Q: A phenylalanine sits in a loop near the C terminus of our target, a DUF2190 family protein from Mycobacteriales. The starting design is a 68-residue minibinder with two helices.

Target: MTAIQPGQNYSAEAAADFTGKRYTVVKLDADGKVVQATAATDAILGVIDNEPKAGRTADVVLVNGSGSFKVKTGANITKDALITTNGAGLAISTTTTGNRVIGRAVRTTTSGEVAEYFKFNEKI

Starting design: SHFRNFMRRKLQRFLAFNRQMLKDLQAMVAMTKKSKSKNPKKIVKDLEEMIKNTSSQIQEVLRQLRAL

Structure prediction before any mutation:
């Protein structure tokens, strides 16, 4: 399907300061601006790929589509684990229905590392 | 078999996650249409593309579940 090619990245205004927060999990606020995700049950947009100041453009790698990307971790993550966010926009593993999933881990990573993940709907 | 049951549970989990993602994306579209966003048409178009992809994945997961 053609959606895979043009829908890899999304640009919208940042509602907060993302200094030091590249590769963290983000969502949209009520005004359609990008904010950091704060719960695994948030409606996750994707992972931010830059560090904009508030009012500047956030570049987001969308949660849906194909391929892989990078995310900062907040816990040890085993290869192939399904990944969600913690309260600080950092990747953690999950098996809980109701938690939103951004993808599955490419390899085992230690907390605090930047993990590579296959997007959730990448071919399994 | 253990393999069939494992795959069924995995596919059921994928189905639940995709259905929730679809609901979330639909809510984002509704929110964006109400907002004073600078480029609402582009945002809605991108979100509707994600909805289409998610819907296709739901159909694929259902097809795989029926094949077990």
């Amino acid at each position: 399907m053609t959606a895979i090619q043009p829908g890899q990245n999304y640009s919208a205004e940042a509602a907060a300061d993302f200094t030091g927060k590249r590769y963290t999990v983000v969502k949209l606020d009520a005004d359609g601006k990008v904010v950091q995700a704060t719960a695994a049950t948030d409606a996750i947009l994707g992972v931010i790929d830059n560090e904009p100041k508030a009012g500047r453009t956030a570049d987001v790698v969308l949660v849906n589509g194909s391929g892989s990307f990078k995310v900062k971790t907040g816990a040890n993550i085993t290869k192939d684990a399904l990944i969600t966010t913690n309260g600080a926009g950092l990747a953690i593993s999950t098996t809980t229905t109701g938690n939103r999933v951004i993808g599955r881990a490419v390899r085992t990573t230690t907390s605090g590392e930047v993990a590579e993940y296959f997007k959730f709907n990448e071919k399994i | 078999s253990h393999f069939r049951n494992f795959m069924r549970r995995k596919l059921q989990r994928f189905l639940a996650f995709n259905r929730q993602m679809l609901k979330d994306l639909q809510a984002m579209v509704a929110m964006t249409k109400k907002s004073k966003s600078k480029n609402p048409k582009k945002i809605v178009k991108d979100l509707e593309e994600m909805i289409k992809n998610t819907s296709s994945q739901i159909q694929e997961v259902l097809r795989q579940l029926r094949a077990l």

How should I read the trials?

A: Every structure and binding effect here is a computed prediction, and none is a laboratory measurement. Each trial mutates the best design so far and is compared with it.

Q: What happens with Phe17His and Asp24Arg, both in helix 1?

A: The starting design has no reliable placement on the target, so the old residues have no assignable partners. The pair is predicted to be damaging. The variant cannot be placed either, which leaves the result unexplained.

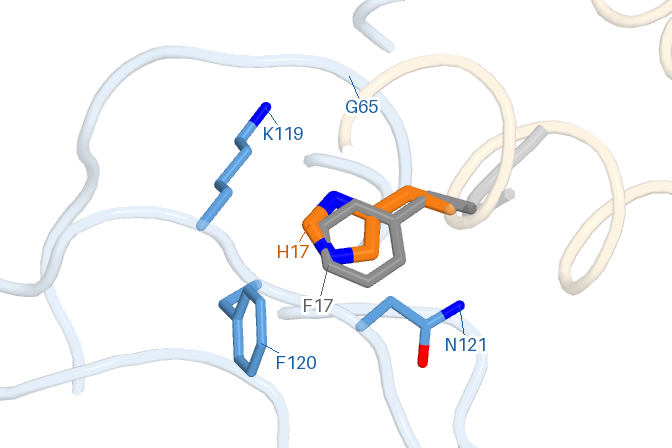
Phe17His near target Lys119, Phe120 and Asn121, with the old binder overlaid on the new pose, the old side chain gray, the new one orange and target residues blue. The close-ups each come from a single predicted structure, whose polar contacts are dashed; only those that persist from model to model count as bonds in the text.

Q: And Met31Phe, late in helix 1?

A: What the methionine touches is unknown at this stage. Phenylalanine comes out behind in the prediction, and without a dependable pose no contact accounts for it.

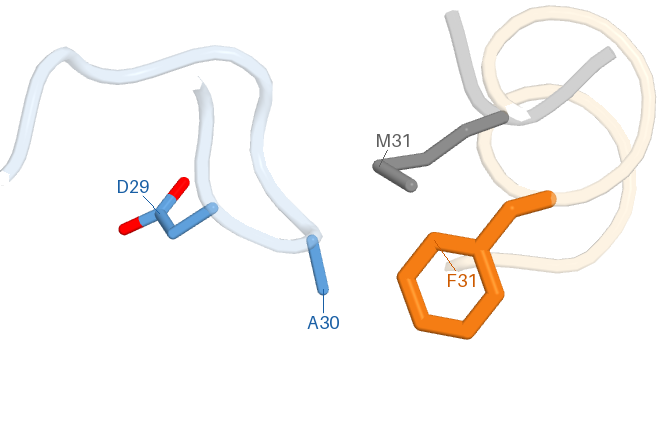
Met31Phe beside target Asp29 and Ala30.

Q: How about Gln20Gly in helix 1 with Ser35Arg in the connecting loop?

A: Neither old residue has a trustworthy position on the target. Together the mutations are predicted to be damaging, and the pose stays uncertain. Glycine may weaken the helix, but its effect cannot be separated from the arginine's.

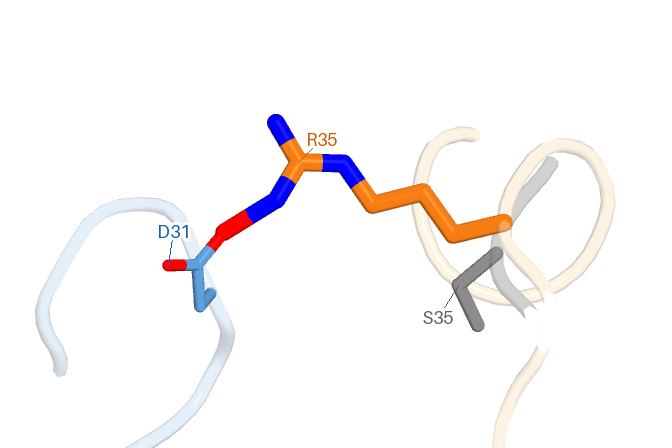
Ser35Arg near target Asp31, with the old binder overlaid on the new pose.

Q: What does Glu49Asp do in helix 2?

A: It shortens an acidic side chain whose partners are undefined. The mutation is predicted to be tolerated, ranking about level and leaving the placement unresolved. The starting design is retained.

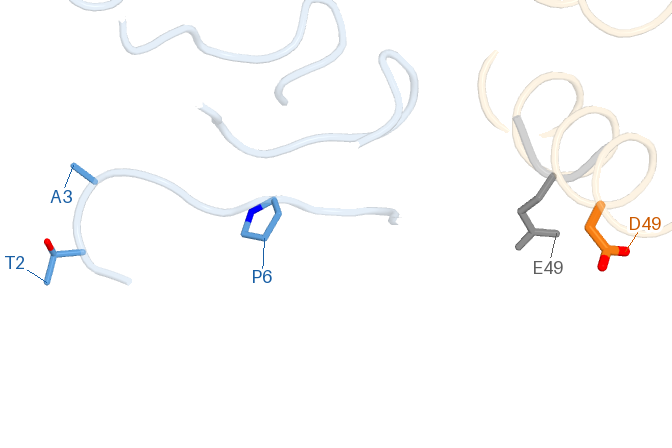
Glu49Asp with target Thr2, Ala3 and Pro6.

Q: What about Phe14Trp with Met31Trp?

A: Both helix 1 residues again lack assignable contacts. The double tryptophan variant comes out behind in the prediction. The larger rings bring no convincing pose, so the cause remains open.

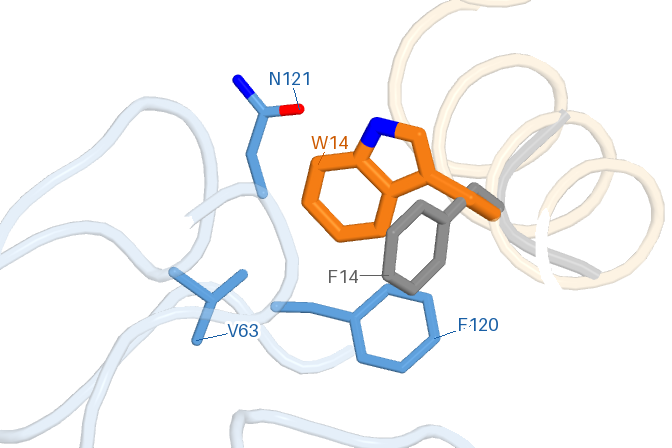
Phe14Trp near target Val63, Phe120 and Asn121, with the old binder overlaid on the new pose.

Q: And Phe14Gln with Ile43Val?

A: These sit in helices 1 and 2 respectively, with no established partners. The pair is predicted to be advantageous and becomes the best design so far. A credible pose now appears, with binder Gln14 against target Phe120 and Ile124, and binder Val43 grazing target Tyr10. Glutamine may fit beside that target loop more easily than a bulky ring does, though neither mutation can take the credit alone.

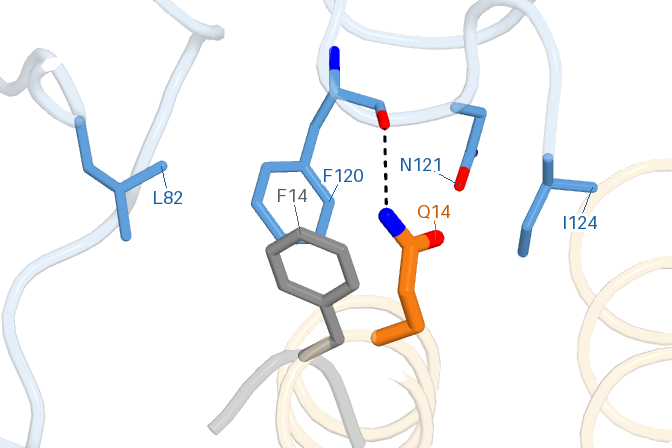
Phe14Gln among target Leu82, Phe120, Asn121 and Ile124.

Q: How does Lys42Arg fare on that design?

A: The lysine, in helix 2, just brushes target Tyr10. Arginine comes out behind in the prediction. It keeps the charge but holds no consistent contact with the target, although losing so faint a touch is a thin explanation.

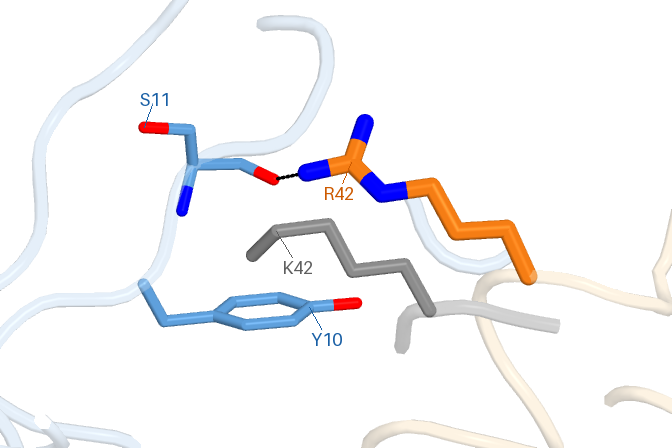
Lys42Arg near target Tyr10 and Ser11.

Q: What about Leu47Phe, further along helix 2?

A: In this design the leucine has no stable partner on the target. The mutation is predicted to be damaging. The ring reaches target Leu28 and Leu45, but binder Asp46 stops resting against target Tyr10. Making room for the ring may pull its neighbor out of position.

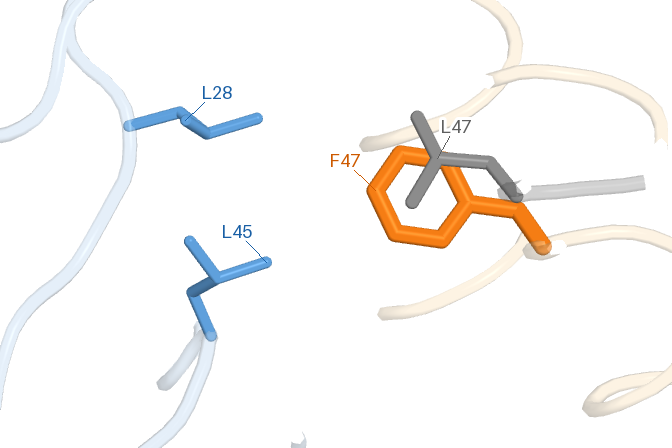
Leu47Phe beside target Leu28 and Leu45.

Q: What happens with Asp24Tyr?

A: This helix 1 aspartate lies against target Ala43 and forms a salt bridge with target Arg100. Tyrosine comes out far behind in the prediction, and the binder can no longer be placed reliably. A large neutral ring probably sacrifices the charge pairing, and it may also crowd the site.

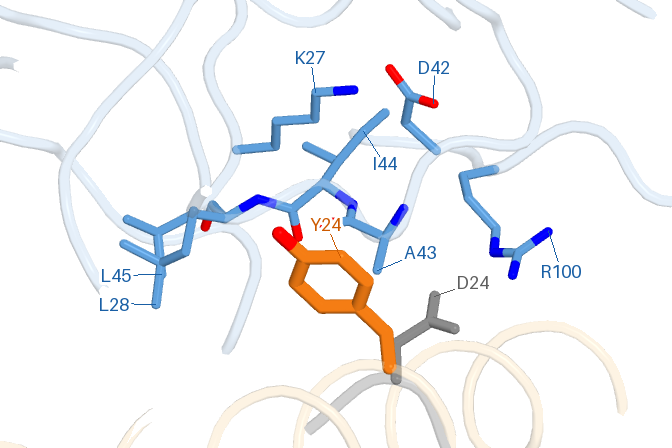
Asp24Tyr overlaid on the earlier design's pose, near target Asp42, Ala43, Ile44 and Arg100.

Q: And Ser35Arg, this time with Gln57Glu?

A: The loop serine touches target Asp31, while the helix 2 glutamine meets target Asn121. The combination is predicted to be damaging. Binder Arg35 lies against target Ala30 and Asp31 without forming a salt bridge, and binder Glu57 still meets target Asn121. These contacts do not explain the decline or show which mutation causes it.

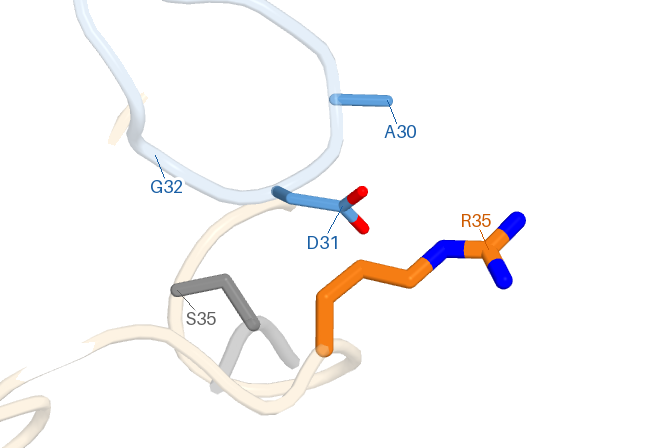
Ser35Arg with target Ala30, Asp31 and Gly32.

Q: How about Asp24Ala with Thr54Ile?

A: The aspartate contacts target Ala43 and pairs with target Arg100, and the helix 2 threonine only skims target Asn64. This variant is predicted to be severely damaging and has no dependable pose. The isoleucine may contribute, but both a small and a large neutral residue at binder position 24 now accompany the same collapse, which suggests that the charge matters.

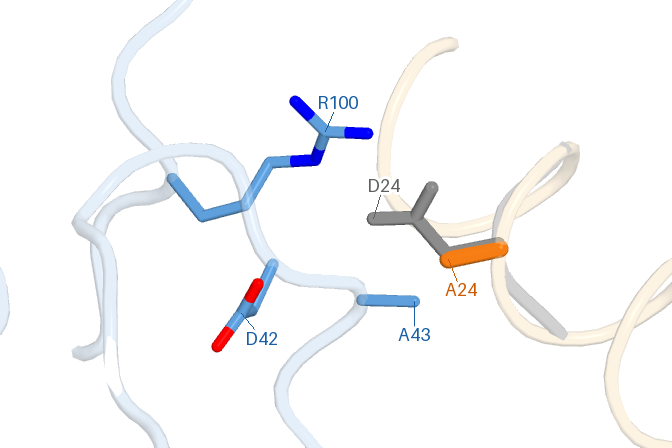
Asp24Ala overlaid on the earlier design's pose, near target Asp42, Ala43 and Arg100.

Q: What does Met21Phe do?

A: The methionine, midway along helix 1, rests on target Val63 and Asn64. Phenylalanine comes out far ahead in the prediction and is carried forward. It keeps both partners, while binder Phe17 now reaches them too and binder Ser35 gains a hydrogen bond to target Asp31. The rigid ring plausibly fills this patch better than flexible methionine, seating the whole helix more snugly.

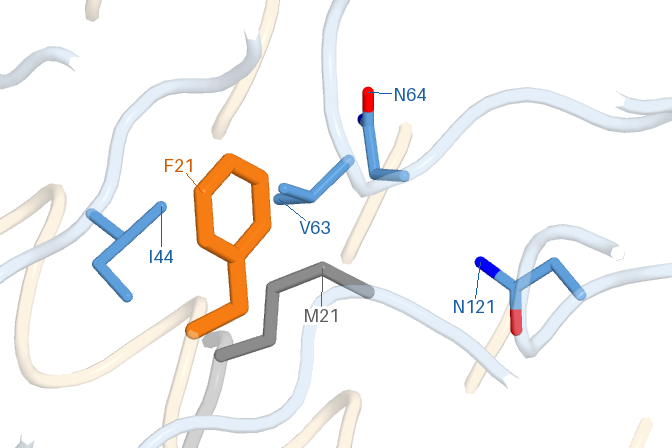
Met21Phe among target Ile44, Val63, Asn64 and Asn121.

Q: What about Met28Lys with Gln64Phe?

A: Binder Met28, in helix 1, lies on target Leu28 and Ala43, and binder Gln64, in helix 2, touches target Ile124. The pair falls far behind in the prediction.

The lysine still touches target Leu28 and hydrogen bonds to the backbone of target Leu28 and Asp29, but leaves Ala43. The phenylalanine stays on target Ile124. Binder Thr54 gains a hydrogen bond to target Asn64, while binder Leu47 and Gln57 lose target Leu28 and Asn121 respectively. A charge on a nonpolar patch may cost more than the hydrogen bonds repay, though the lysine is not tested alone.

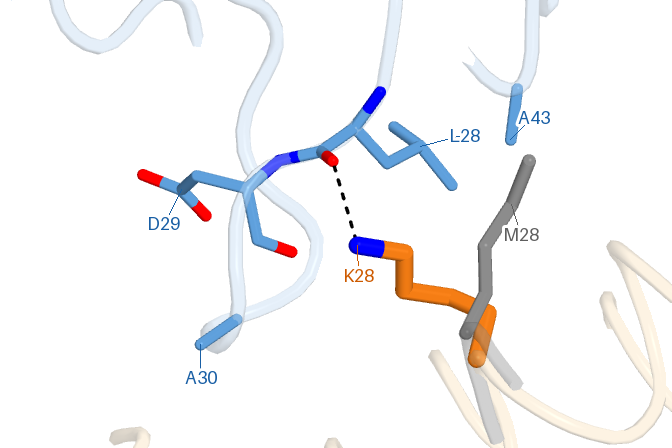
Met28Lys with target Leu28, Asp29, Ala30 and Ala43.

Q: And Arg13Lys with Gln20His, both in helix 1?

A: The arginine leans on target Phe120 and the glutamine on target Arg100. These mutations are predicted to be strongly damaging. Yet both contacts persist, the histidine adds a hydrogen bond to target Arg100, and binder Thr54 adds one to target Asn64. Nothing in those contacts explains the drop.

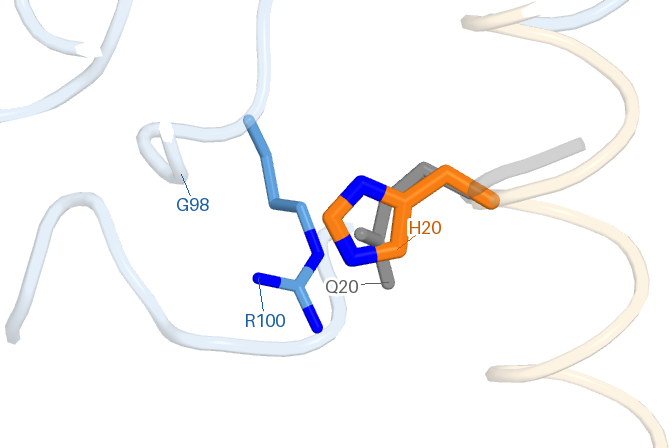
Gln20His near target Gly98 and Arg100.

Q: How does Gln57His fare?

A: This helix 2 glutamine sits against target Asn121. Histidine is predicted to be tolerated, with essentially no change, so the best design so far keeps glutamine. The histidine retains the contact and adds a hydrogen bond to target Asn121, which binder Gln14 now also touches. The new bond may do little more than replace one with water.

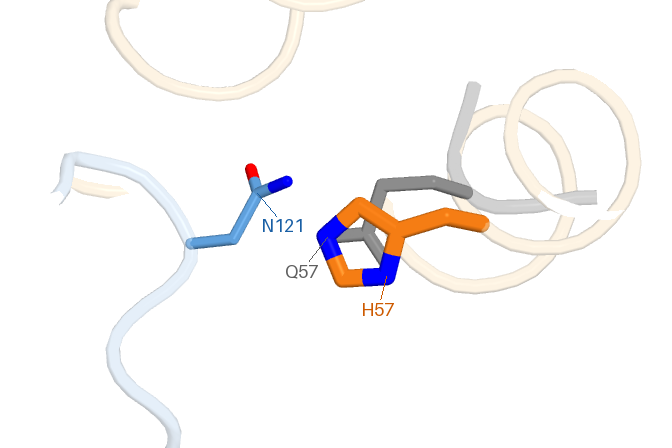
Gln57His beside target Asn121.

Q: What happens with Pro40Ala?

A: The proline, at the start of helix 2, makes no lasting contact with the target. Alanine comes out ahead in the prediction and joins the best design so far. It has no steady partner either, but binder Gln57 now reaches target Ile124. The effect is presumably indirect, perhaps a change in how helix 2 leaves the loop.

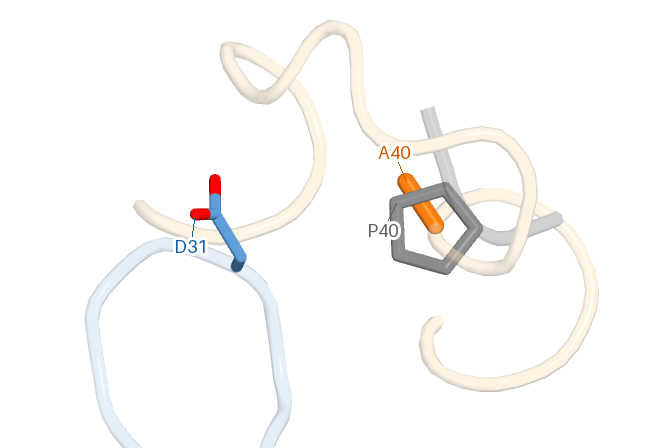
Pro40Ala with target Asp31.

Q: And Phe17Asn?

A: This helix 1 ring spans target Val63, Asn64, Phe120 and Asn121. Replacing it is predicted to be highly damaging. Asparagine keeps only target Phe120 and Asn121, and the pose shifts. Binder Lys10 loses its salt bridge to target Glu122, and binder Gln14 and Asn18 lose their hydrogen bonds to the target's Phe120 backbone and Asn121 respectively.

In exchange, binder Gln20 meets target Glu122, binder Met28 meets target Leu45, and binder Asn39 hydrogen bonds to the backbone of target Asp31. The ring probably ties two target loops to the helix and keeps its polar neighbors aligned.

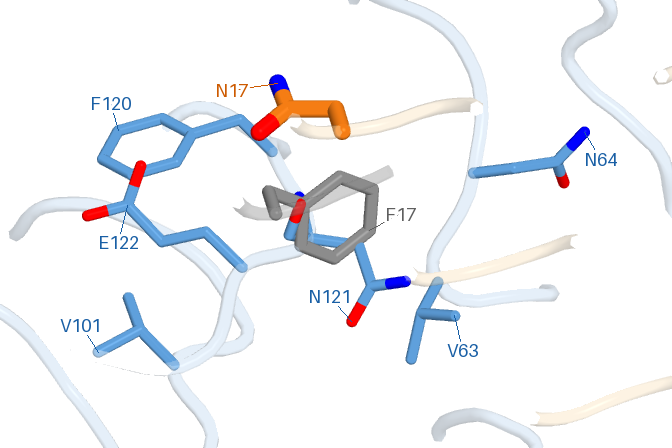
Phe17Asn among target Val63, Asn64, Val101, Phe120, Asn121 and Glu122.

Q: Which design ranks highest overall?

A: The one carrying Phe14Gln, Met21Phe, Pro40Ala and Ile43Val. It comes out far ahead of the start in the prediction, with a confidently modelled interface.

Its sequence: SHFRNFMRRKLQRQLAFNRQFLKDLQAMVAMTKKSKSKNAKKVVKDLEEMIKNTSSQIQEVLRQLRAL

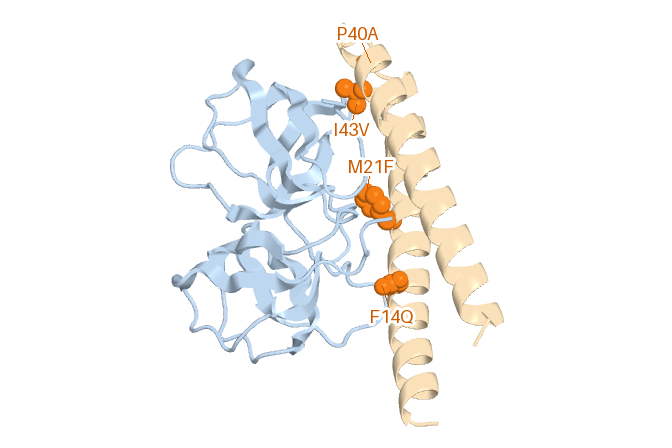
The whole final complex, with the target pale blue, the binder pale orange and side chains that differ from the start as orange spheres.

Q: What does this target want from a binder?

A: The predictions favor phenylalanines at binder positions 17 and 21 over target Val63 and Asn64, with the first also reaching target Phe120 and Asn121. They also favor an acidic residue at binder position 24, facing target Arg100.

Around that center, they favor polar partners: binder Lys10 for target Glu122, binder Gln14 for the target's Phe120 backbone, binder Asn18 for target Asn121, binder Ser35 for target Asp31 and binder Asp46 for target Tyr10. Moderately sized nonpolar residues extend the interface, with binder Met28 on target Ala43, binder Val43 on target Gly32, binder Leu47 on target Leu28 and binder Met50 on target Tyr10 and Leu62. Alanine is preferred to proline at binder position 40.

On the binder, the predictions disfavor losing the ring at 17 or the acid at 24, and placing phenylalanine at 47 or arginine at 42. Lysine at 28, arginine at 35 and histidine at 20 are suspect, though each appears only alongside another mutation. Extra hydrogen bonds alone are no sign of stronger predicted binding.